Biochemist: The target is ATP synthase subunit delta from Eubacteriales, and the sequence may be one domain of it.
Target sequence: MTNVGREYAIALFEAAYEDGSLDAVREDLTEIRKLLKKEPDYISFLMNPGIPKEERLDSLSEAFEDNVEDLLYSFLAVMATNNHMNEFFTAAKEFEKMYEDYKKISFAVITSAVKLTDEEKRKIVTRLRKVTGKAISPIYKVDESIIGGITVTCDGKFFDGSVVRNLKNIKEVIS
Starting binder, a minibinder of 64 residues: RELSRASYILFGRIYLRLDGDGNDEALEIFLSLDDEDRYEAAREFFEEYVEDNPEFARFFRRRR

In silico complex, binder last:
Amino acid sequence: MTNVGREYAIALFEAAYEDGSLDAVREDLTEIRKLLKKEPDYISFLMNPGIPKEERLDSLSEAFEDNVEDLLYSFLAVMATNNHMNEFFTAAKEFEKMYEDYKKISFAVITSAVKLTDEEKRKIVTRLRKVTGKAISPIYKVDESIIGGITVTCDGKFFDGSVVRNLKNIKEVIS
Amino acid sequence: RELSRASYILFGRIYLRLDGDGNDEALEIFLSLDDEDRYEAAREFFEEYVEDNPEFARFFRRRR
């Protein structure tokens, strides 16, 4: 394992996303990161083999159990039990990168009557990027039953009529 | 208090990502399970972990 902190961050991010607590976990993690940066001796304490592990974990419970999201508390408890608190800042940094990337991405389902060419795909994504201001993660589907050539659903809702009309106009020009 | 369902799932993800003995297949199977099976597997991993790390079990005996 060459990046233990990253593995912790992936586990936390995916669990928090599934639980629906991603925003709350991110908020609490940001505050814990600030606190521990000012108190580097606390991480040294949690990692000190000369202190009984039960005592170290009791300290963690007293500091955090009632003050943070349960998922994040469990995360810290596992990290401390595994003697990996030295990886906390790496994990927090990687989690924040994943969170920021998640917030910048719009998911688009692009359904067309016929298979789109690579050029057509690029033009649609470029237009969606311009309209949304976000990176687009497209899913392409072919549904021969649709009328008018192309439909787009973005972030779980049908994109407004101006984008749909513009995409249809582009398709007609290209074809 | 009992560990939440989400905390068991988090534990399972950590356990398999870090202690899977290079067995990425186990992680893939775990992630492919439906919600109830994944939760049950995570509880089993947790029980094994607590046997080796009795201090961790302390977090579940506290009732506040």
């Amino acid at each position: 394992m060459t990046n233990v902190g990253r593995e912790y961050a992936i586990a936390l991010f995916e669990a928090a996303y599934e639980d629906g607590s991603l925003d709350a976990v991110r908020e609490d993690l940001t505050e814990i990161r600030k606190l521990l940066k000012k108190e580097p001796d606390y991480i040294s304490f949690l990692m000190n083999p000369g202190i009984p592990k039960e005592e170290r974990l009791d300290s963690l419970s007293e500091a955090f159990e009632d003050n943070v999201e349960d998922l994040l508390y469990s995360f810290l408890a596992v990290m401390a039990t595994n003697n990996h608190m030295n990886e906390f800042f790496t994990a927090a940094k990687e989690f924040e990168k994943m969170y920021e990337d998640y917030k910048k991405i719009s998911f688009a389902v692009i359904t067309s009557a016929v298979k789109l060419t690579d050029e057509e795909k690029r033009k649609i994504v470029t237009r969606l990027r311009k309209v949304t201001g976000k990176a687009i993660s497209p899913i392409y589907k072919v549904d021969e039953s649709i009328i008018g050539g192309i439909t787009v659903t973005c972030d779980g809702k049908f994109f407004d009529g101006s984008v749909v009309r513009n995409l249809k106009n582009i398709k007609e020009v290209i074809s | 208090r009992e560990l939440s369902r989400a905390s068991y799932i988090l534990f399972g993800r950590i356990y398999l990502r870090l202690d899977g003995d290079g067995n990425d297949e186990a992680l893939e199977i775990f992630l492919s399970l439906d919600d109830e099976d994944r939760y049950e597997a995570a509880r089993e991993f947790f029980e094994e972990y607590v046997e080796d790390n009795p201090e961790f079990a302390r977090f579940f005996r506290r009732r506040r």
Both the structures and the effects we discuss are computed, with each predicted complex judged at its binding interface; nothing here is measured. Trial 1 combines three substitutions in the binder, p.Leu18Ile/p.Arg38Lys/p.Phe59His, in helices 1, 3 and 4. What do they do together?

Structural biologist: The trio is predicted to be helpful, a plain gain, and all three are carried forward. Ile18 keeps Leu18's packing on target Glu7 and Tyr8, and Lys38 keeps Arg38's salt bridge with target Glu18. Position 59 changes most. Phe59 packs on target Leu57, Ser61, Tyr73 and Ala77, while His59 packs on Leu57 and Asp58 and hydrogen-bonds to Asp58. A polar ring plausibly suits that acidic neighbor better, but the three arrive together, so none can claim the credit.

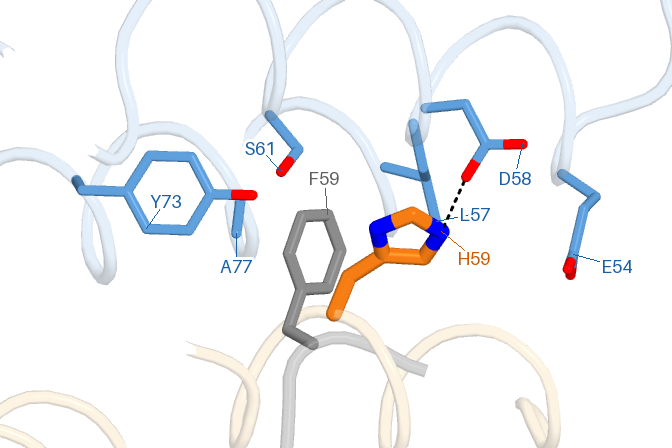
Close-up of p.Phe59His, with the old side chain in gray, the new one in orange and target residues Glu54, Leu57, Asp58, Ser61, Tyr73 and Ala77 in blue. Only one of the repeated predictions is pictured each time, with dashes for its possible hydrogen bonds; the description keeps to bonds found in a majority of the models.

Biochemist: Trial 2 goes to the loop at the binder's C-terminal end, with p.Arg64Glu. Does reversing the charge there matter?

Structural biologist: It is predicted to be harmless, with no real change, so the running best stays as it is. Neither Arg64 nor Glu64 has a steady contact with the target, which probably explains the indifference. The shifts elsewhere are small: the binder's Phe60, for instance, trades packing on target Val78 for packing on Tyr73.

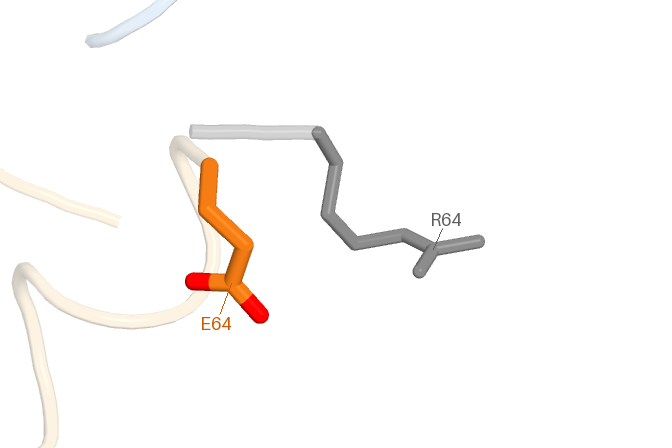
Close-up of p.Arg64Glu, with the old binder laid onto the new pose and no target residue near enough to be drawn.

Biochemist: Trial 3 is p.Ile14Tyr, in the middle of helix 1. How does a larger, aromatic side chain fare?

Structural biologist: It is predicted to be very harmful, and Ile14 stays. Ile14 packs on target Tyr8 and Val78, a greasy spot. The model cannot place Tyr14 reliably, so there are no new contacts to compare. The likeliest reason is size: tyrosine is much bulkier than isoleucine, and it brings a polar hydroxyl as well.

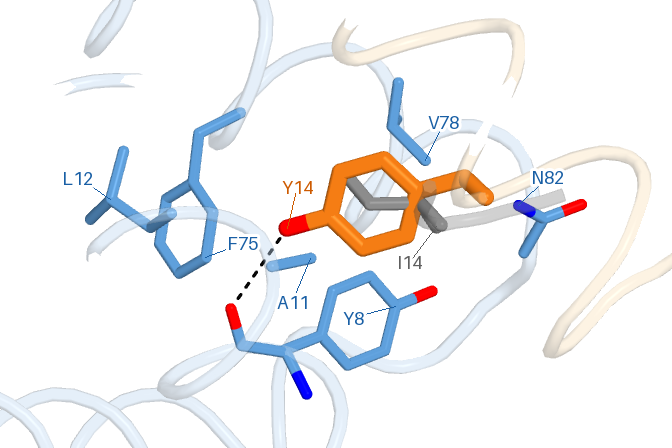
Close-up of p.Ile14Tyr, with target residues Tyr8, Ala11, Leu12, Phe75, Val78 and Asn82.

Biochemist: Trial 4 stays on helix 1 with p.Arg13Ala. What happens when that side chain is cut short?

Structural biologist: This substitution is expected to hurt badly, so it is dropped. Arg13 packs on target Ala11, Glu14 and Ala15 and forms salt bridges with Glu14 and Glu18. Ala13 only grazes Ala11. Alanine has neither the length nor the charge to answer two acidic residues, which probably accounts for the loss.

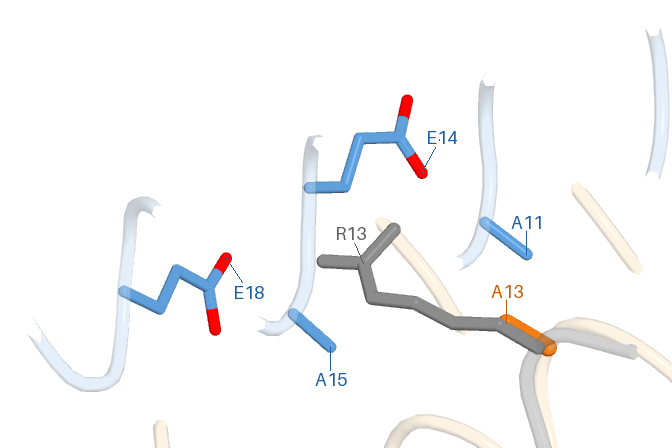
Close-up of p.Arg13Ala, with target residues Ala11, Glu14, Ala15 and Glu18.

Biochemist: Trial 5 moves to helix 4 for p.Phe56Leu, an aromatic side chain exchanged for a smaller aliphatic one. What is the prediction?

Structural biologist: It is predicted to be helpful, a plain improvement, and Leu56 joins the running best. The contacts at this position do not explain why: Phe56 and Leu56 both pack on target Ala77, Val78 and Thr81. One change elsewhere may contribute. The binder's Asp35 no longer sits close to target Glu18, which removes a pairing of like charges.

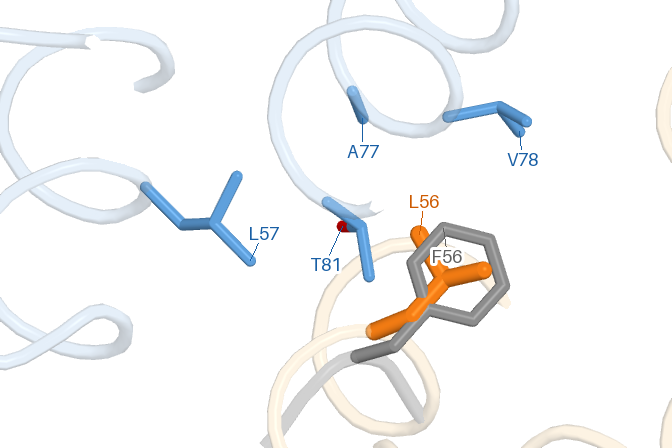
Close-up of p.Phe56Leu, with target residues Leu57, Ala77, Val78 and Thr81.

Biochemist: Trial 6 returns to position 18 on helix 1, now with p.Ile18Phe. Does a bigger hydrophobic group make better use of the site?

Structural biologist: No, it is predicted to be very harmful, and Ile18 is kept. Phe18 actually touches more of the target, adding Val4 and His84 to Glu7 and Tyr8. Meanwhile, the binder's Arg13 loses its salt bridge with target Glu18, and Arg17 loses its packing on Ile10. The added bulk probably disturbs these neighbors, at a cost the extra contacts don't repay.

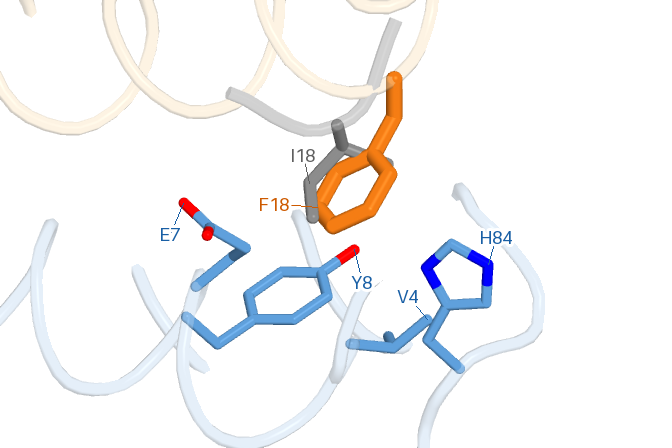
Close-up of p.Ile18Phe, with target residues Val4, Glu7, Tyr8 and His84.

Biochemist: Trial 7 tests position 13 again, with p.Arg13Pro. How does proline do inside helix 1?

Structural biologist: It is expected to hurt severely, so Arg13 remains. The model gives no trustworthy position for Pro13, and the arginine's salt bridges with target Glu14 and Glu18 have no replacement. Proline has no charge to offer and is also a poor fit within a helix; either could be behind the drop.

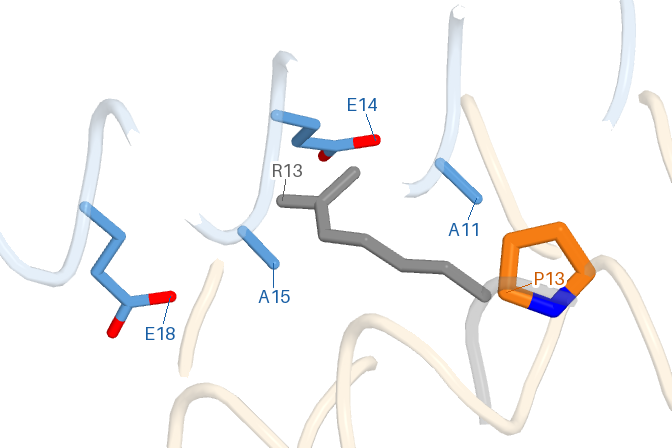
Close-up of p.Arg13Pro, with target residues Ala11, Glu14, Ala15 and Glu18.

Biochemist: Trial 8 is p.Tyr49Arg, on helix 3. Can a long, charged side chain stand in for the aromatic one?

Structural biologist: Apparently not: the substitution is predicted to be very harmful and goes no further. Tyr49 packs on target Thr81 and hydrogen-bonds to Asn82. Arg49 scarcely reaches Asn82 and loses the rest. Neither target residue carries a charge for arginine to pair with, so the swap probably gives up aromatic packing for nothing in return.

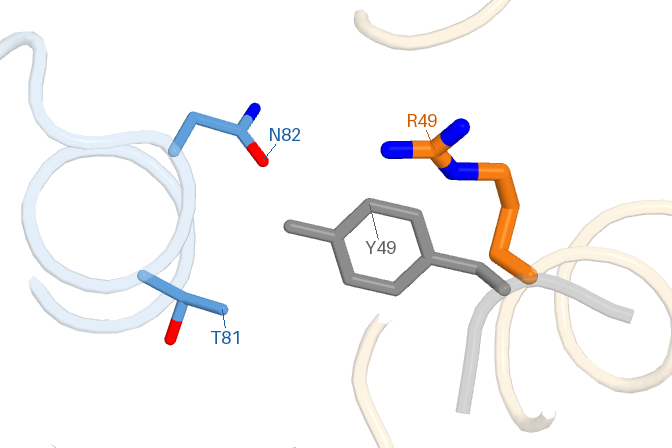
Close-up of p.Tyr49Arg, with target residues Thr81 and Asn82.

Biochemist: Trial 9 is p.Arg17Ser, one turn along helix 1 from Arg13. What does a small, neutral side chain do here?

Structural biologist: It is expected to hurt a great deal, and Arg17 stays. In the running best, Arg17 packs on target Glu7, Ile10 and Ala11 and forms salt bridges with Glu7 and Glu14. Ser17 merely brushes Glu7. The binder's Arg13 also loses its salt bridges with Glu14 and Glu18. Losing positive charge beside these acids is the likely cause.

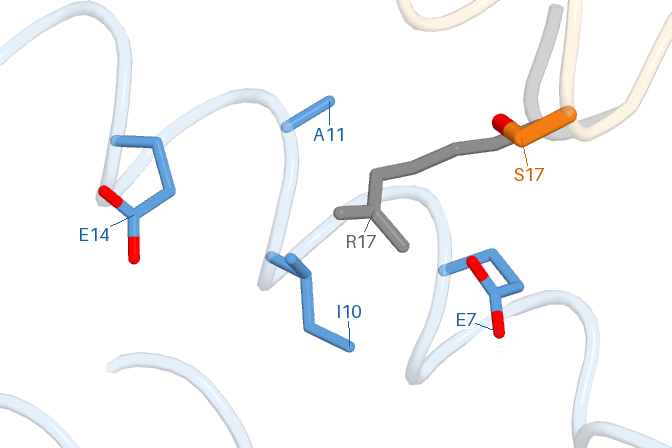
Close-up of p.Arg17Ser, with target residues Glu7, Ile10, Ala11 and Glu14.

Biochemist: Trial 10 asks about position 18 once more, with p.Ile18Met. Is a flexible, unbranched side chain acceptable?

Structural biologist: It is predicted to be harmless, about level with the running best, which keeps Ile18. Met18 packs on the same target residues, Glu7 and Tyr8. It is hydrophobic and slimmer than phenylalanine, which may be why it is tolerated where Phe18 is not.

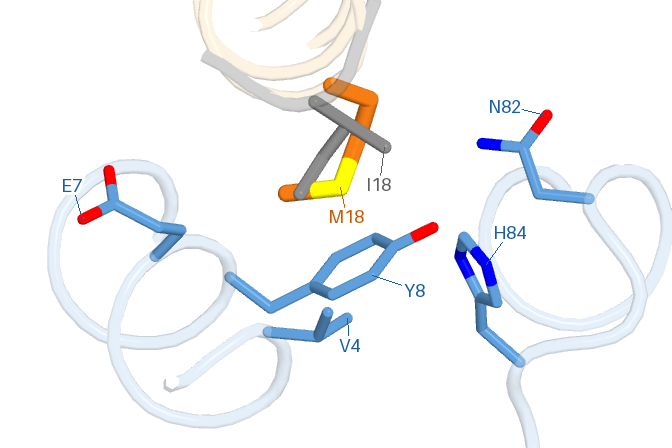
Close-up of p.Ile18Met, with target residues Val4, Glu7, Tyr8, Asn82 and His84.

Biochemist: Trial 11 turns to the loop before helix 4, with p.Asn53Arg. What does the extra length and charge bring?

Structural biologist: It is predicted to be harmful, plainly though not drastically, so Asn53 is retained. Asn53 packs on target Thr81, whereas Arg53 hardly touches it. The binder's Leu56 also loses its packing on Ala77. A new salt bridge between the binder's Arg1 and target Asp70 doesn't make up for this. Thr81 is uncharged, so arginine probably finds no partner there.

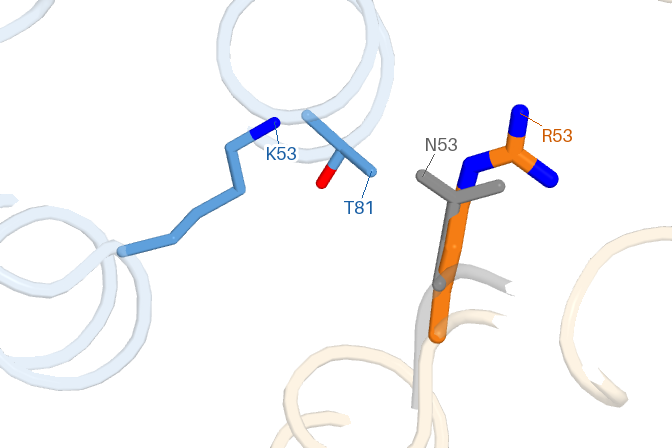
Close-up of p.Asn53Arg, with target residues Lys53 and Thr81.

Biochemist: Trial 12 is p.Ser7Glu, near the start of helix 1. How does a longer, acidic side chain behave?

Structural biologist: It is predicted to be helpful, a plain gain, and Glu7 is carried forward. Ser7 makes one hydrogen bond, to target Ser74. Binder Glu7 keeps that bond and also packs on Asp70, Leu71 and Ser74. Its extra length is the probable advantage, since its charge is no match for Asp70. The binder's Arg1 now forms a salt bridge with that aspartate, which may ease the clash of charges.

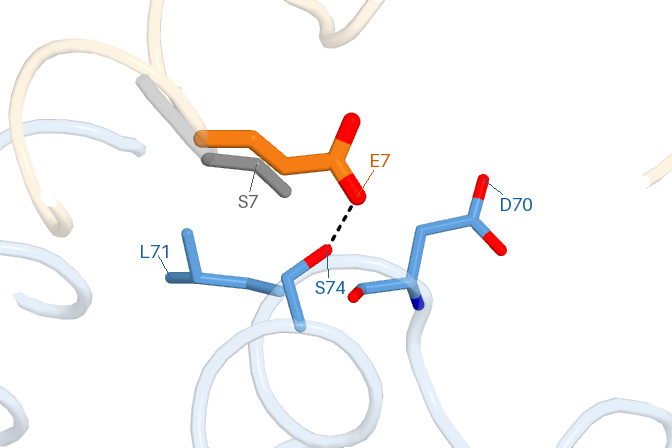
Close-up of p.Ser7Glu, with target residues Asp70, Leu71 and Ser74.

Biochemist: Trial 13 is p.Arg13Leu. Does a larger hydrophobic side chain rescue position 13?

Structural biologist: Not fully: it is expected to hurt, though less drastically than alanine or proline. Leu13 still packs on target Ala11 but loses Glu14, Ala15 and both salt bridges. Some greasy contact seems to soften the damage, while the missing charge remains the likely problem. Arg13 stays in the running best.

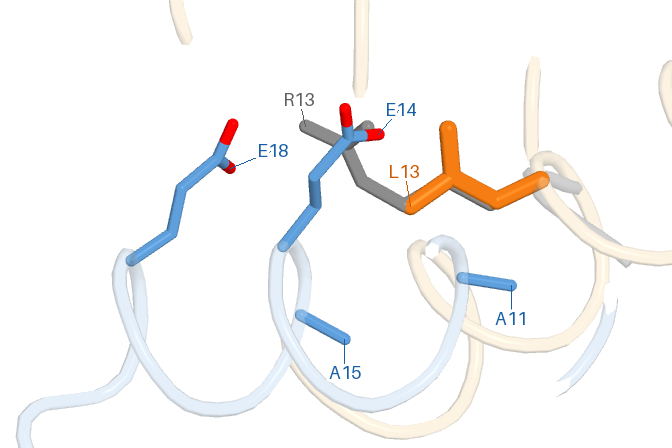
Close-up of p.Arg13Leu, with target residues Ala11, Glu14, Ala15 and Glu18.

Biochemist: Trial 14 revisits helix 4 with p.His59Tyr. Both rings are polar, so are they interchangeable?

Structural biologist: They are not: the substitution is predicted to be very harmful, and His59 is kept. In the running best, His59 packs on target Leu57 and hydrogen-bonds to Tyr73. Tyr59 keeps the packing but not the hydrogen bond. Elsewhere, the binder's Glu7 comes close to target Asp70, a like-charge pairing, and Arg62 loses its salt bridge with Glu54. The larger ring may fit less well, but the contacts don't single out one cause.

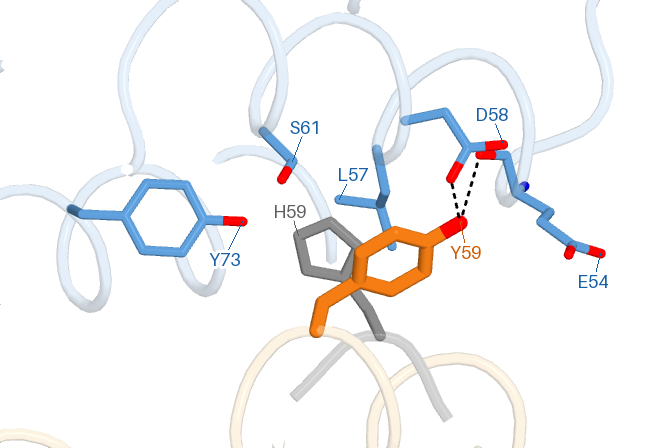
Close-up of p.His59Tyr, with target residues Glu54, Leu57, Asp58, Ser61 and Tyr73.

Biochemist: Trial 15 is p.Arg62Lys, toward the end of helix 4. Does it matter which basic residue sits there?

Structural biologist: Seemingly not; the change is predicted to be harmless, and the running best keeps Arg62. Lys62 preserves both salt bridges, with target Glu54 and Asp58. Positive charge is probably what counts here.

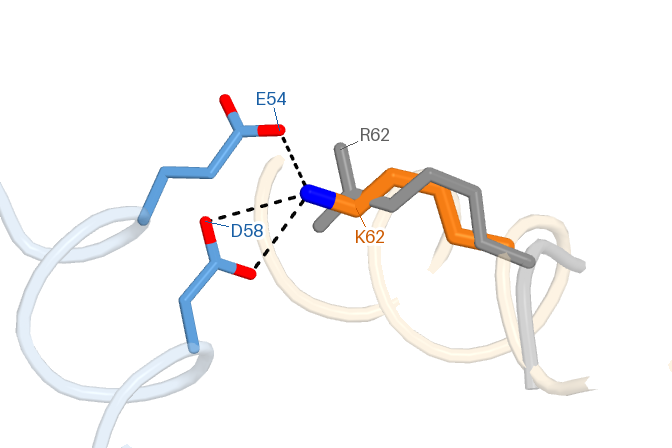
Close-up of p.Arg62Lys, with target residues Glu54 and Asp58.

Biochemist: Trial 16 is p.Arg64Lys, back in the C-terminal loop. Is there any effect?

Structural biologist: None to speak of: it is predicted to be harmless, and Arg64 stays. Arg64 only skims target Glu65, and Lys64 has no steady contact, so there is little to lose.

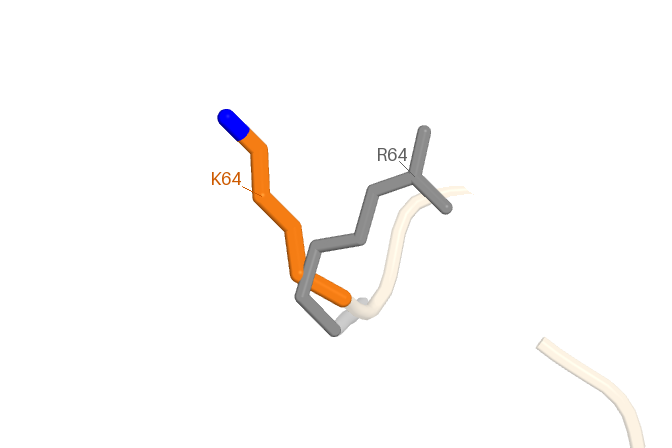
Close-up of p.Arg64Lys, with no target residue near enough to be drawn.

Biochemist: Trial 17 joins p.Leu10Met/p.Asp21Leu/p.Leu56Ile, in helix 1, a loop and helix 4. How does the set perform?

Structural biologist: Together they are predicted to be very harmful, and none is adopted. Met10 keeps all of Leu10's contacts and adds target Ser74. Position 21 touches nothing before or after. Ile56 exchanges Ala77 for Val78 and Thr81. The notable loss is elsewhere: the binder's Arg13 gives up its salt bridges with Glu14 and Glu18. That may explain the drop, but the blame can't be assigned to any one substitution.

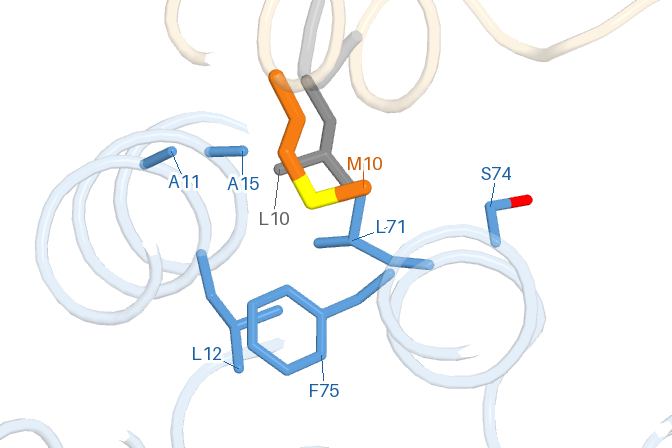
Close-up of p.Leu10Met, with target residues Ala11, Leu12, Ala15, Leu71, Ser74 and Phe75.

Biochemist: Which design comes out on top, then?

Structural biologist: The one from trial 12, which carries p.Ser7Glu/p.Leu18Ile/p.Arg38Lys/p.Phe56Leu/p.Phe59His. It is predicted to be far better than the starting binder.
Best design: RELSRAEYILFGRIYLRIDGDGNDEALEIFLSLDDEDKYEAAREFFEEYVEDNPELARHFRRRR

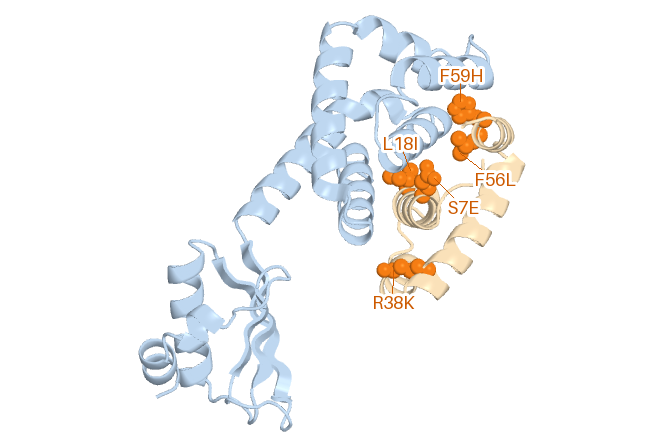
The whole final complex, with the target in pale blue, the binder in pale orange and the side chains that differ from the start as orange spheres.

Biochemist: What does this target want from a binder?

Structural biologist: Above all, the predictions favor basic side chains facing its acidic residues. Arg13 and Arg17 on helix 1 answer target Glu7, Glu14 and Glu18, and every replacement tried at either position is expected to hurt. Position 62 also calls for positive charge, with arginine and lysine equally acceptable beside Glu54 and Asp58.

Between those charges, helix 1 needs hydrophobic side chains of moderate size. Ile14 should not become tyrosine, and position 18 accepts isoleucine or methionine but not phenylalanine. Leu10 and Phe11 also pack on the target, though neither is tested alone. At position 7, the longer glutamate is favored over serine.

On helix 3, Tyr49 supplies aromatic packing and a hydrogen bond, and arginine is a poor substitute. Arginine is also disfavored at position 53, where the compact, neutral Asn53 meets Thr81. On helix 4, leucine is preferred to phenylalanine at position 56; isoleucine there is tried only within a losing set, so it remains unsettled. Histidine is the better choice over tyrosine at position 59, while its edge over phenylalanine rests on a combined trial. Position 64 scarcely matters.

The things to avoid are removing positive charge near the target's acids, forcing bulk into helix 1, and placing arginine where the target offers it no acidic partner.